Side-chain substitutions in a nanobody modelled against a Hamiltosporidium HTH protein

A surface that mixes hydrophobic and charged side chains poses a double problem: a binder must cover the greasy parts without burying a charge that has no partner. The site considered here, a helix and a neighbouring loop, is such a surface. It belongs to an HTH cro/C1-type domain-containing protein from Hamiltosporidium, and the sequence shown may be just one domain.

Target: MPSDFDTKKVVLTKKIPSKPKEIKEEGETEKDFVGKEIGRIIAVKREEKKMTQKQLATRISKPSSLVSEWEHGIAVYDDKIADKFEKVLGIKIKRSNNRK

Starting nanobody (VHH): QVQLVESGGGSVQAGGSLRLSCAASGTTSSIDTLGWFRQAPGKEREGVAALNTLLDTTYYADSVKGRFTVSLDNAKNTVYLQMNSLKPEDTALYYCAATPYALVNPLAPEDYEYWGQGTQVTVSA

Predicted complex (target, then binder):
């Protein structure tokens, strides 16, 4: 794979705007969100066990909206809630206990 | 109970290739994550490659990316590690491991429940 290319001045000069303004909302603290990888693990394992989100929520004593938010990766991560998913679904997703 | 048996180890010169196999038996339908680990003398056991069967994703240590490939043959309940471009620092006892859990960090050994006895790989300069 030879090739060379890289000399496109057009790319430099005008069409890639530098970020016009950074979005700095949320103050200074970044939330630790569940993320898509953990959410997919929960969803796929729940479906393998043939549970609805509502049934899973009942098993962990939480609202079904919380299960949906975890599965979409948009919930704020919490070790105690992760532990409940782990026990019901047979998965390992806790962050703080996986490190030696 | 799951039992794992590795094979395919041996001696090879640097630049060579080997393919390791790990045959699984027992209640293998409950296994969600499979991994290959290695331990050189005097070192900690380290993750080499892993496969999450639920997400169909593979994971590799940086030291082996591009050289090693993990794969699974579900019909034979056998996981493979193809090792190409071998280097003397790949010399180690290689272990297959399995767990019923889907792991978010599948290269860490502490969540694996089943382990094989290991197969030796020796790479000569």
């Amino acid at each position: 794979m030879p090739s060379d290319f890289d000399t496109k001045k057009v790319v430099l000069t005008k069409k890639i705007p530098s970020k016009p303004k950074e979005i700095k909302e949320e103050g200074e603290t970044e939330k630790d969100f569940v993320g898509k990888e953990i959410g997919r693990i929960i969803a796929v394992k729940r479906e393998e066990k043939k549970m609805t989100q509502k049934q899973l929520a009942t098993r962990i004593s939480k609202p079904s909206s919380l299960v949906s938010e975890w599965e979409h990766g948009i919930a704020v991560y919490d070790d105690k809630i992760a532990d409940k998913f782990e026990k019901v679904l047979g998965i390992k997703i806790k962050r703080s206990n996986n490190r030696k | 109970q799951v039992q794992l048996v590795e094979s395919g180890g041996g001696s090879v010169q640097a630049g060579g290739s080997l393919r390791l196999s790990c045959a699984a038996s027992g209640t293998t339908s409950s296994i969600d994550t499979l991994g290959w680990f290695r331990q050189a003398p005097g070192k900690e056991r380290e993750g080499v490659a892993a496969l999450n069967t639920l997400l169909d994703t593979t994971y590799y240590a940086d030291s082996v990316k591009g050289r090693f490939t993990v794969s699974l043959d579900n019909a034979k309940n056998t996981v493979y590690l193809q090792m190409n471009s071998l280097k003397p620092e790949d010399t180690a006892l290689y272990y297959c491991a399995a767990t019923p859990y889907a792991l978010v960090n599948p290269l860490a050994p502490e969540d694996y429940e089943y382990w094989g006895q290991g197969t030796q790989v020796t790479v000569s300069a």

All structures and outcomes are computed, with a prediction of the interface standing in for any experiment. Residues are numbered sequentially along each chain, not by an antibody scheme. Each candidate is built on the current lead, the best design so far, and compared with it. The starting design is the first lead, and it has no reliable placement on the target, so its contacts cannot be assigned.

The first candidate carries D to N at position 111, in the binder's CDR3 loop. The substitution is predicted to weaken the association, and the binder remains unplaced. An amide of similar shape replaces the negative charge, which may matter against a lysine-rich target.

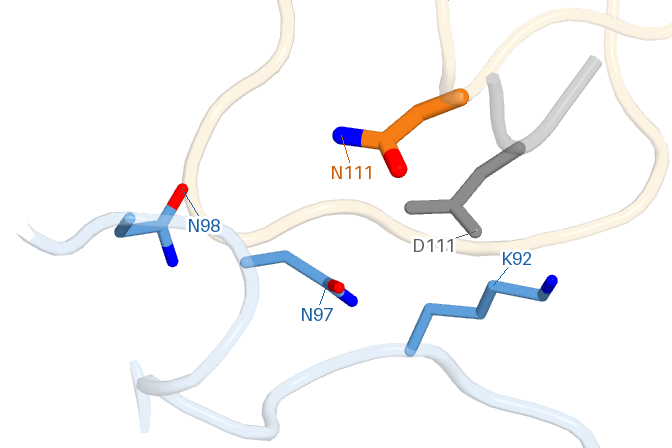
D to N at position 111 near target K92, N97 and N98, with the old side chain gray, the new one orange and target residues blue. The close-ups each come from a single predicted structure, whose polar contacts are dashed; the text counts only contacts that most of the models share.

Next comes Y to I at position 59, in CDR2. The binder ends up binding worse in the model. With neither version reliably docked, contacts cannot explain the cost of trading the aromatic ring for a branched side chain.

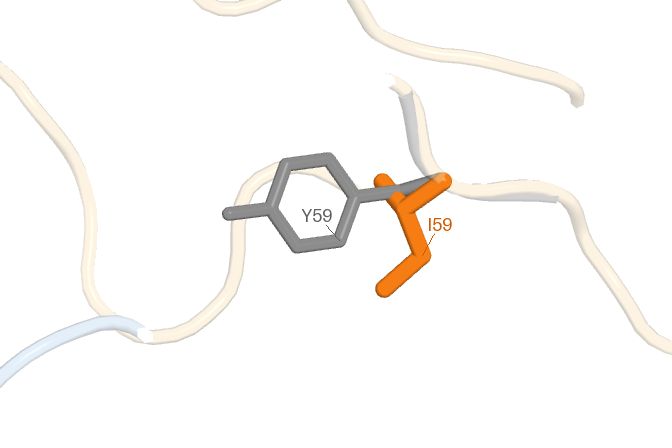
Y to I at position 59, with no target residue close enough to draw.

The third candidate combines L to K at position 55, in CDR2, with P to Q at position 100, in CDR3. The pair weakens predicted binding. One substitution adds a charge and the other frees the backbone from proline's ring, but no dependable pose emerges to separate their effects.

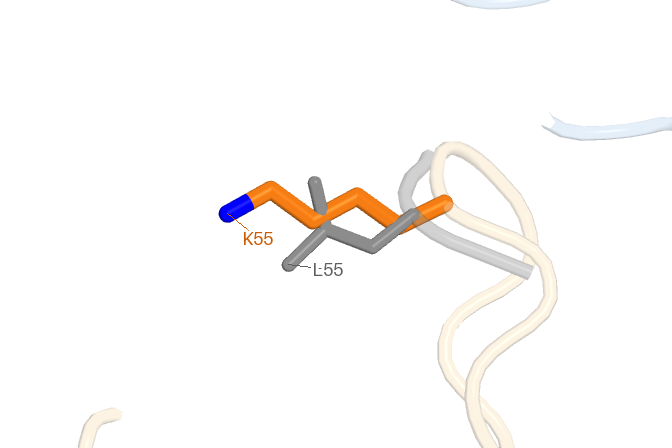
L to K at position 55, with no target residue within drawing range.

D to G at position 111 removes that CDR3 side chain altogether. It is predicted to leave a poorer binder, still unplaced. As with asparagine, the lost charge is a possible cause.

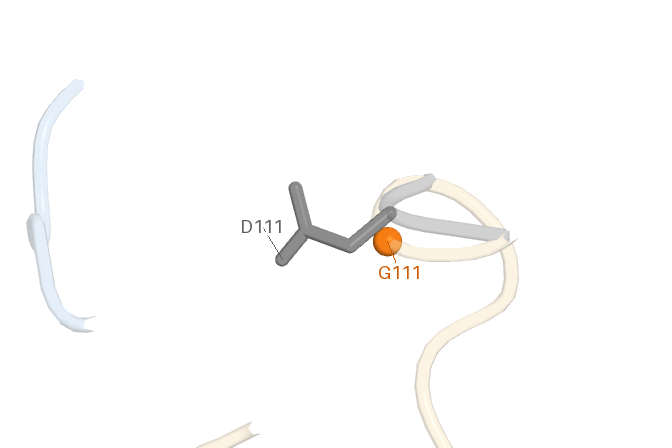
D to G at position 111, with no target residue near enough to show.

A to Y at position 102 puts a large ring in CDR3. Relative to the current lead, it leaves the predicted association about the same, and it is not kept. A definite pose does appear: Y102 hydrogen-bonds to target E37, rests against E37, I41, I91 and I93, and forms a backbone hydrogen bond with K92. Plausible contacts alone evidently need not improve a design.

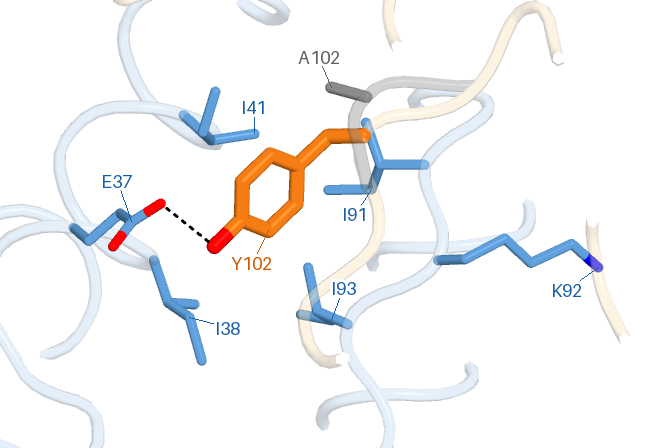
A to Y at position 102, with target E37, I38, I41, I91, K92 and I93.

With V to G at position 104, also in CDR3, the binder is expected to bind worse. It again lacks a settled pose, so one can only suggest that the hydrophobic side chain is missed or that glycine loosens the loop.

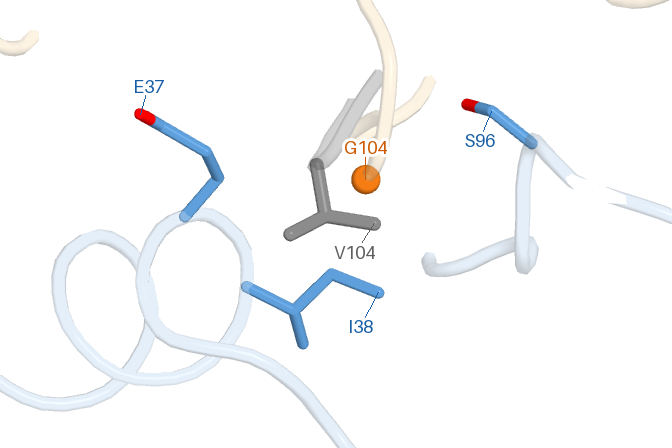
V to G at position 104, with target E37, I38 and S96.

D to S at position 111 swaps the carboxylate for a small hydroxyl. This weakens modelled binding and yields no reliable placement. Asparagine, glycine and serine all fall short of aspartate, consistent with a preference for negative charge here.

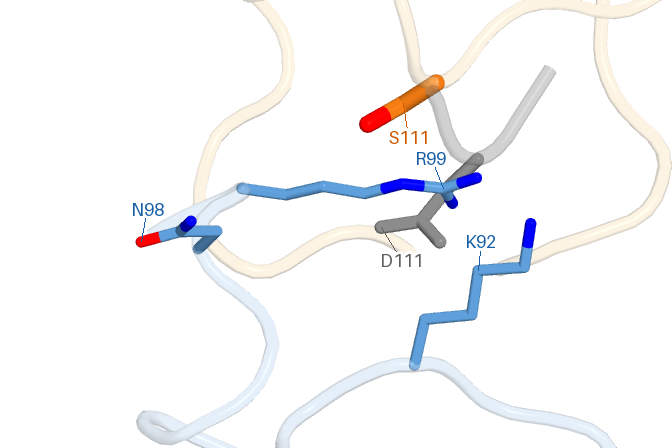
D to S at position 111, with target K92, N98 and R99.

The eighth candidate makes two CDR3 substitutions, A to L at position 102 and N to D at position 105. Together they are predicted to give a far better binder, which becomes the current lead. It has a defined pose, with L102 lying against target I41 and K45 and pairing its backbone with that of K92. Leucine plausibly suits the isoleucine and the hydrocarbon stem of the lysine. D105 makes no lasting contact, but it may help through overall charge, so the credit stays with the pair.

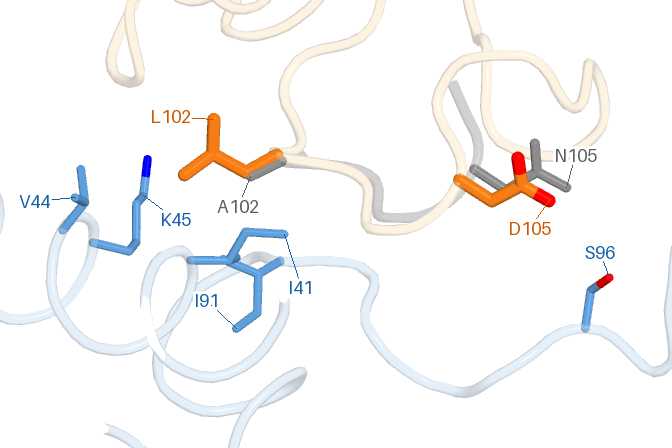
A to L at position 102 and N to D at position 105, with target I41, V44, K45 and I91.

The next candidate joins D to L at position 32, in CDR1, to D to G at position 111. In the lead, D32 forms a salt bridge with target K45 while sitting close to the like-charged E48, and D111 lies against K92. The predicted association weakens greatly, and the defined pose is lost. Removing both acids from beside target lysines probably outweighs any relief of repulsion from E48.

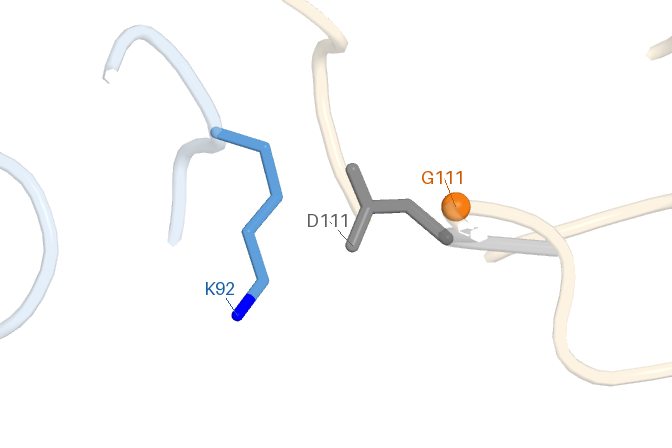
D to G at position 111, with target K92 and the two designs superimposed.

Four substitutions follow together: T to D at position 57 in CDR2 and, in CDR3, P to K at position 100, Y to L at position 101 and V to L at position 104. In the lead, T57 grazes target R40, P100 grazes G90, and Y101 covers G90, I91 and K92. V104 contacts I38 and I93 and has a backbone hydrogen bond with K92. The binder ends up binding better in the prediction, and all four are carried forward.

D57 now forms a salt bridge with R40, and the longer L104 adds E37 and I41 to the contacts valine had. K100 still only brushes G90, L101 keeps just G90, and the binder's L102 gains a backbone hydrogen bond to that glycine. The new charge pair and fuller hydrophobic packing are likely contributors, though neither is tested alone.

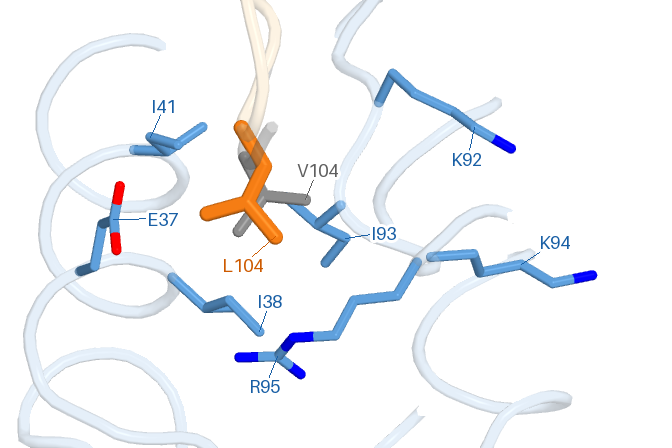
V to L at position 104, with target E37, I38, I41, K92 and I93.

T to N at position 33 alters a CDR1 residue that has no persistent contact with the target. The substitution strengthens predicted binding and joins the lead. N33 makes no such contact either, so the gain is unexplained, although an effect on the neighbouring D32 is conceivable.

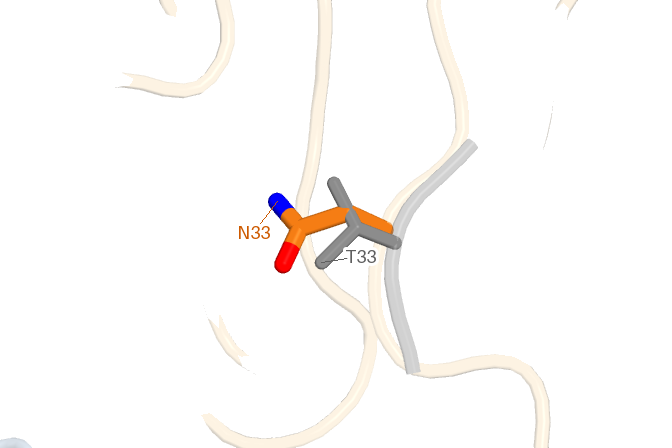
T to N at position 33, with no target residue close enough to draw.

The twelfth candidate has K to Q at position 100 and L to Q at position 103. K100 lightly touches target K45 and G90, and L103 leans on K92. The pair is predicted to leave a far poorer binder, with no trustworthy pose. A polar amide may cover the stem of K92 less well than leucine, but the change at position 100 could share the blame.

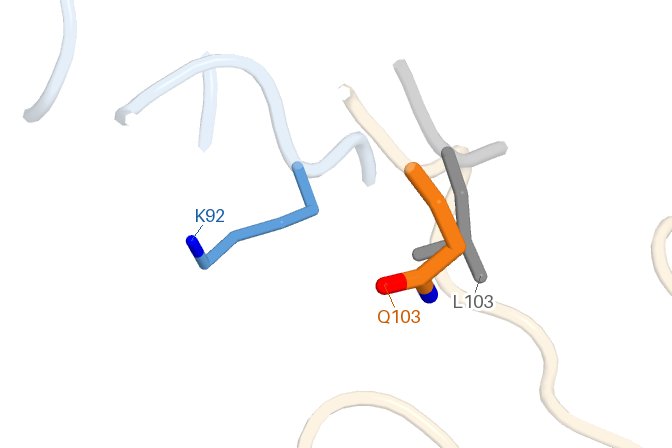
L to Q at position 103, with target K92 and the two designs superimposed.

L to W at position 54, in CDR2, is next paired with L to P at position 104. L54 sits against target V44 and E48, while L104 contacts E37, I38, I41 and I93 and bonds to the K92 backbone. The modelled association weakens sharply, and the binder can no longer be placed. Proline has no backbone NH to donate and restricts the loop's shape, while tryptophan may crowd the helix. Either could be responsible.

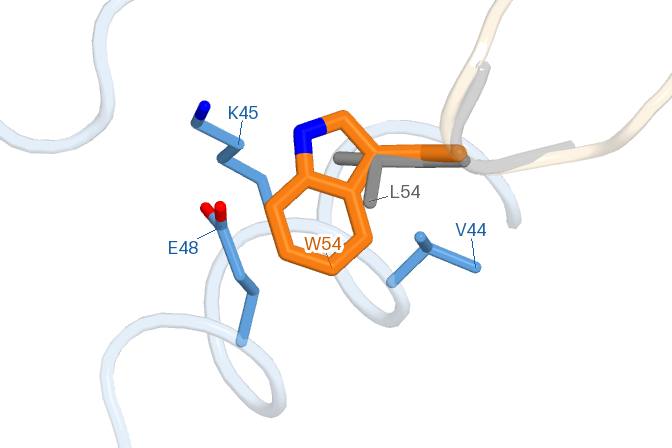
L to W at position 54, with target V44, K45 and E48 and the two designs superimposed.

N to S at position 52 shortens a CDR2 side chain that has no regular contact with the target. The binder is computed to bind better, and this candidate becomes the current lead. S52 also stays clear of the target, so any benefit is presumably indirect, perhaps through the shape of CDR2.

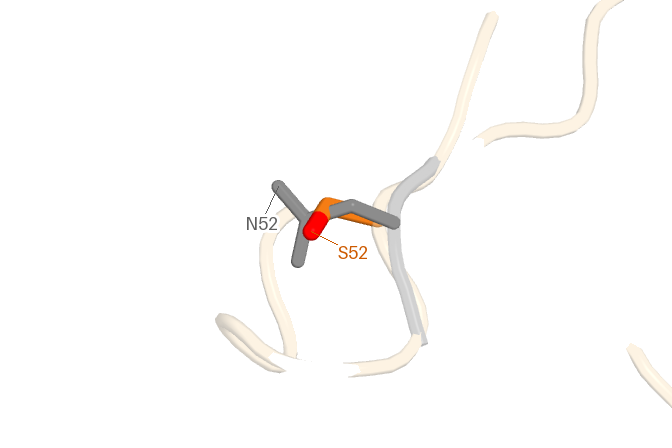
N to S at position 52, with no target residue within drawing range.

The next candidate rewrites much of CDR3, with L to I at position 102, L to S at position 103, L to G at position 104 and D to K at position 111. L102 contacts target I41, K45 and I91, with backbone bonds to G90 and K92. L103 and D111 lie against K92, and L104 keeps the contacts just described. The set greatly weakens predicted binding, and no stable placement remains. It strips away hydrophobic surface and puts a positive charge where an acid met K92, both plausible causes.

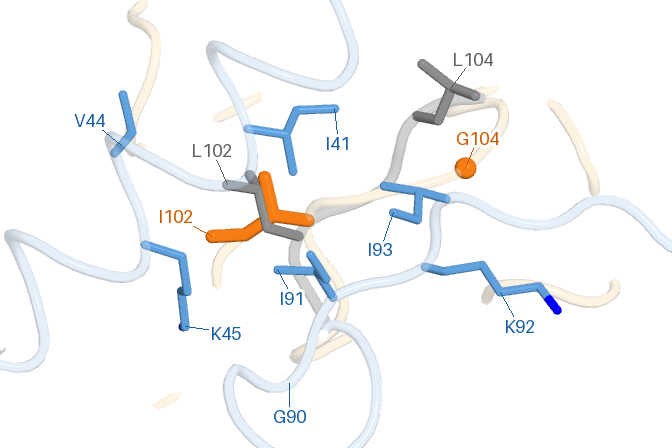
L to I at position 102 and L to G at position 104, with target I41, K45, G90, I91, K92 and I93 and the two designs superimposed.

Another candidate combines D to A at position 32, L to A at position 55, D to G at position 57 and D to S at position 111. D32 and D57 form salt bridges with target K45 and R40, and D111 adjoins K92. L55 rests on R40 and V44, with a hydrogen bond from its backbone to R40. The result is predicted to be a far poorer binder.

This time a pose survives, and the binder's L102 even gains contact with V44. However, A32 and G57 lose their partners, A55 only skims R40, and S111 only skims K92. The remaining leucines apparently locate the binder but cannot make up for the lost salt bridges and packing.

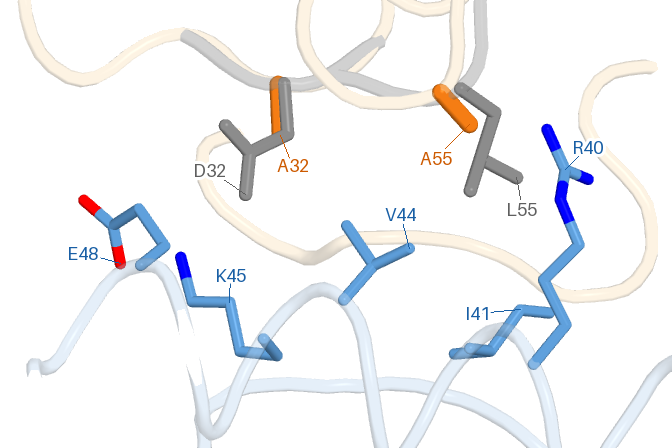
L to A at position 55 and D to A at position 32, with target R40, I41, V44, K45 and E48.

L to I at position 102 is then tried with L to Q at position 103. The first leucine lies against target I41, K45 and I91 and bonds to the G90 and K92 backbone, while the second rests on K92. The predicted association weakens greatly, leaving the pose undefined. Isoleucine branches nearer the backbone and may fit less well, but glutamine at position 103 also appeared in an earlier candidate that lost its pose, so isoleucine cannot be singled out.

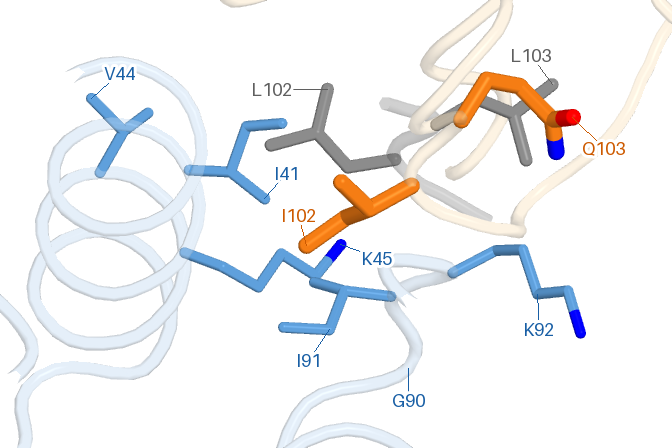
L to I at position 102 and L to Q at position 103, with target I41, K45, G90, I91 and K92 and the two designs superimposed.

L to H at position 102 changes only the leucine that meets target I41, K45 and I91 and pairs with the loop backbone. The binder ends up binding far worse in the model, with no dependable pose. This isolates position 102 as important. A flat, polar ring probably fits here less well than leucine, in keeping with tyrosine's lack of benefit in the starting design.

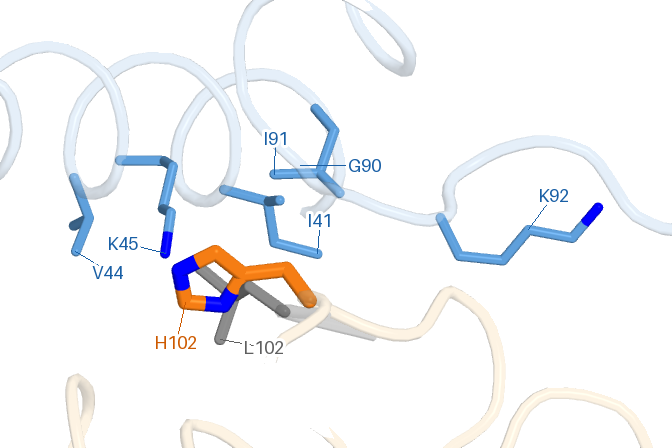
L to H at position 102, with target I41, K45, G90, I91 and K92 and the two designs superimposed.

The best design overall is the lead formed by the fourteenth candidate. It differs from the start by N33, S52, D57, K100, L101, L102, L104 and D105, is predicted to bind far better, and has a confidently modelled interface.

Final nanobody: QVQLVESGGGSVQAGGSLRLSCAASGTTSSIDNLGWFRQAPGKEREGVAALSTLLDDTYYADSVKGRFTVSLDNAKNTVYLQMNSLKPEDTALYYCAATKLLLLDPLAPEDYEYWGQGTQVTVSA

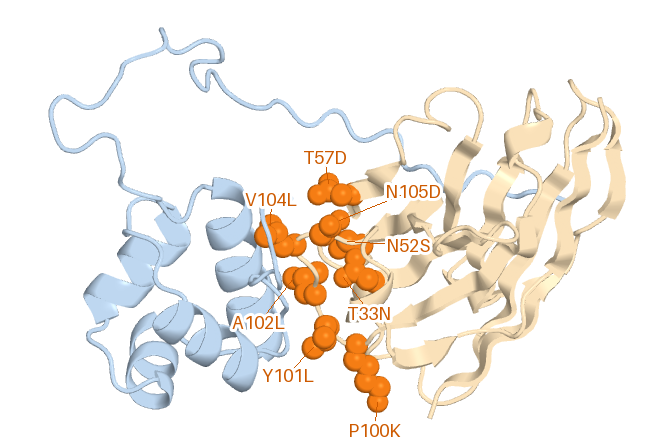
The final complex, with the target pale blue, the binder pale orange and the side chains that differ from the start as orange spheres.

Against this target, the predictions favor a run of leucines at binder positions 101 to 104. L102 and L104 cover the hydrophobic patch of target I38, I41, I91 and I93 and make backbone hydrogen bonds to the loop at G90 and K92, while L101 and L103 rest on that loop. In CDR2, L54 and L55 cover target V44. Around this core the models favor aspartates: binder D32 opposite K45, D57 opposite R40 and D111 beside K92. Away from direct contact, N33 and S52 each improve the prediction for reasons the contacts do not reveal.

The predictions argue against histidine at position 102, glycine at position 104 and the neutral replacements tried at position 111. On the weaker evidence of combined substitutions, they also disfavor polar residues at position 103, proline at position 104, added bulk at position 54, shortening of L55 and removal of the acids that face the target's basic side chains.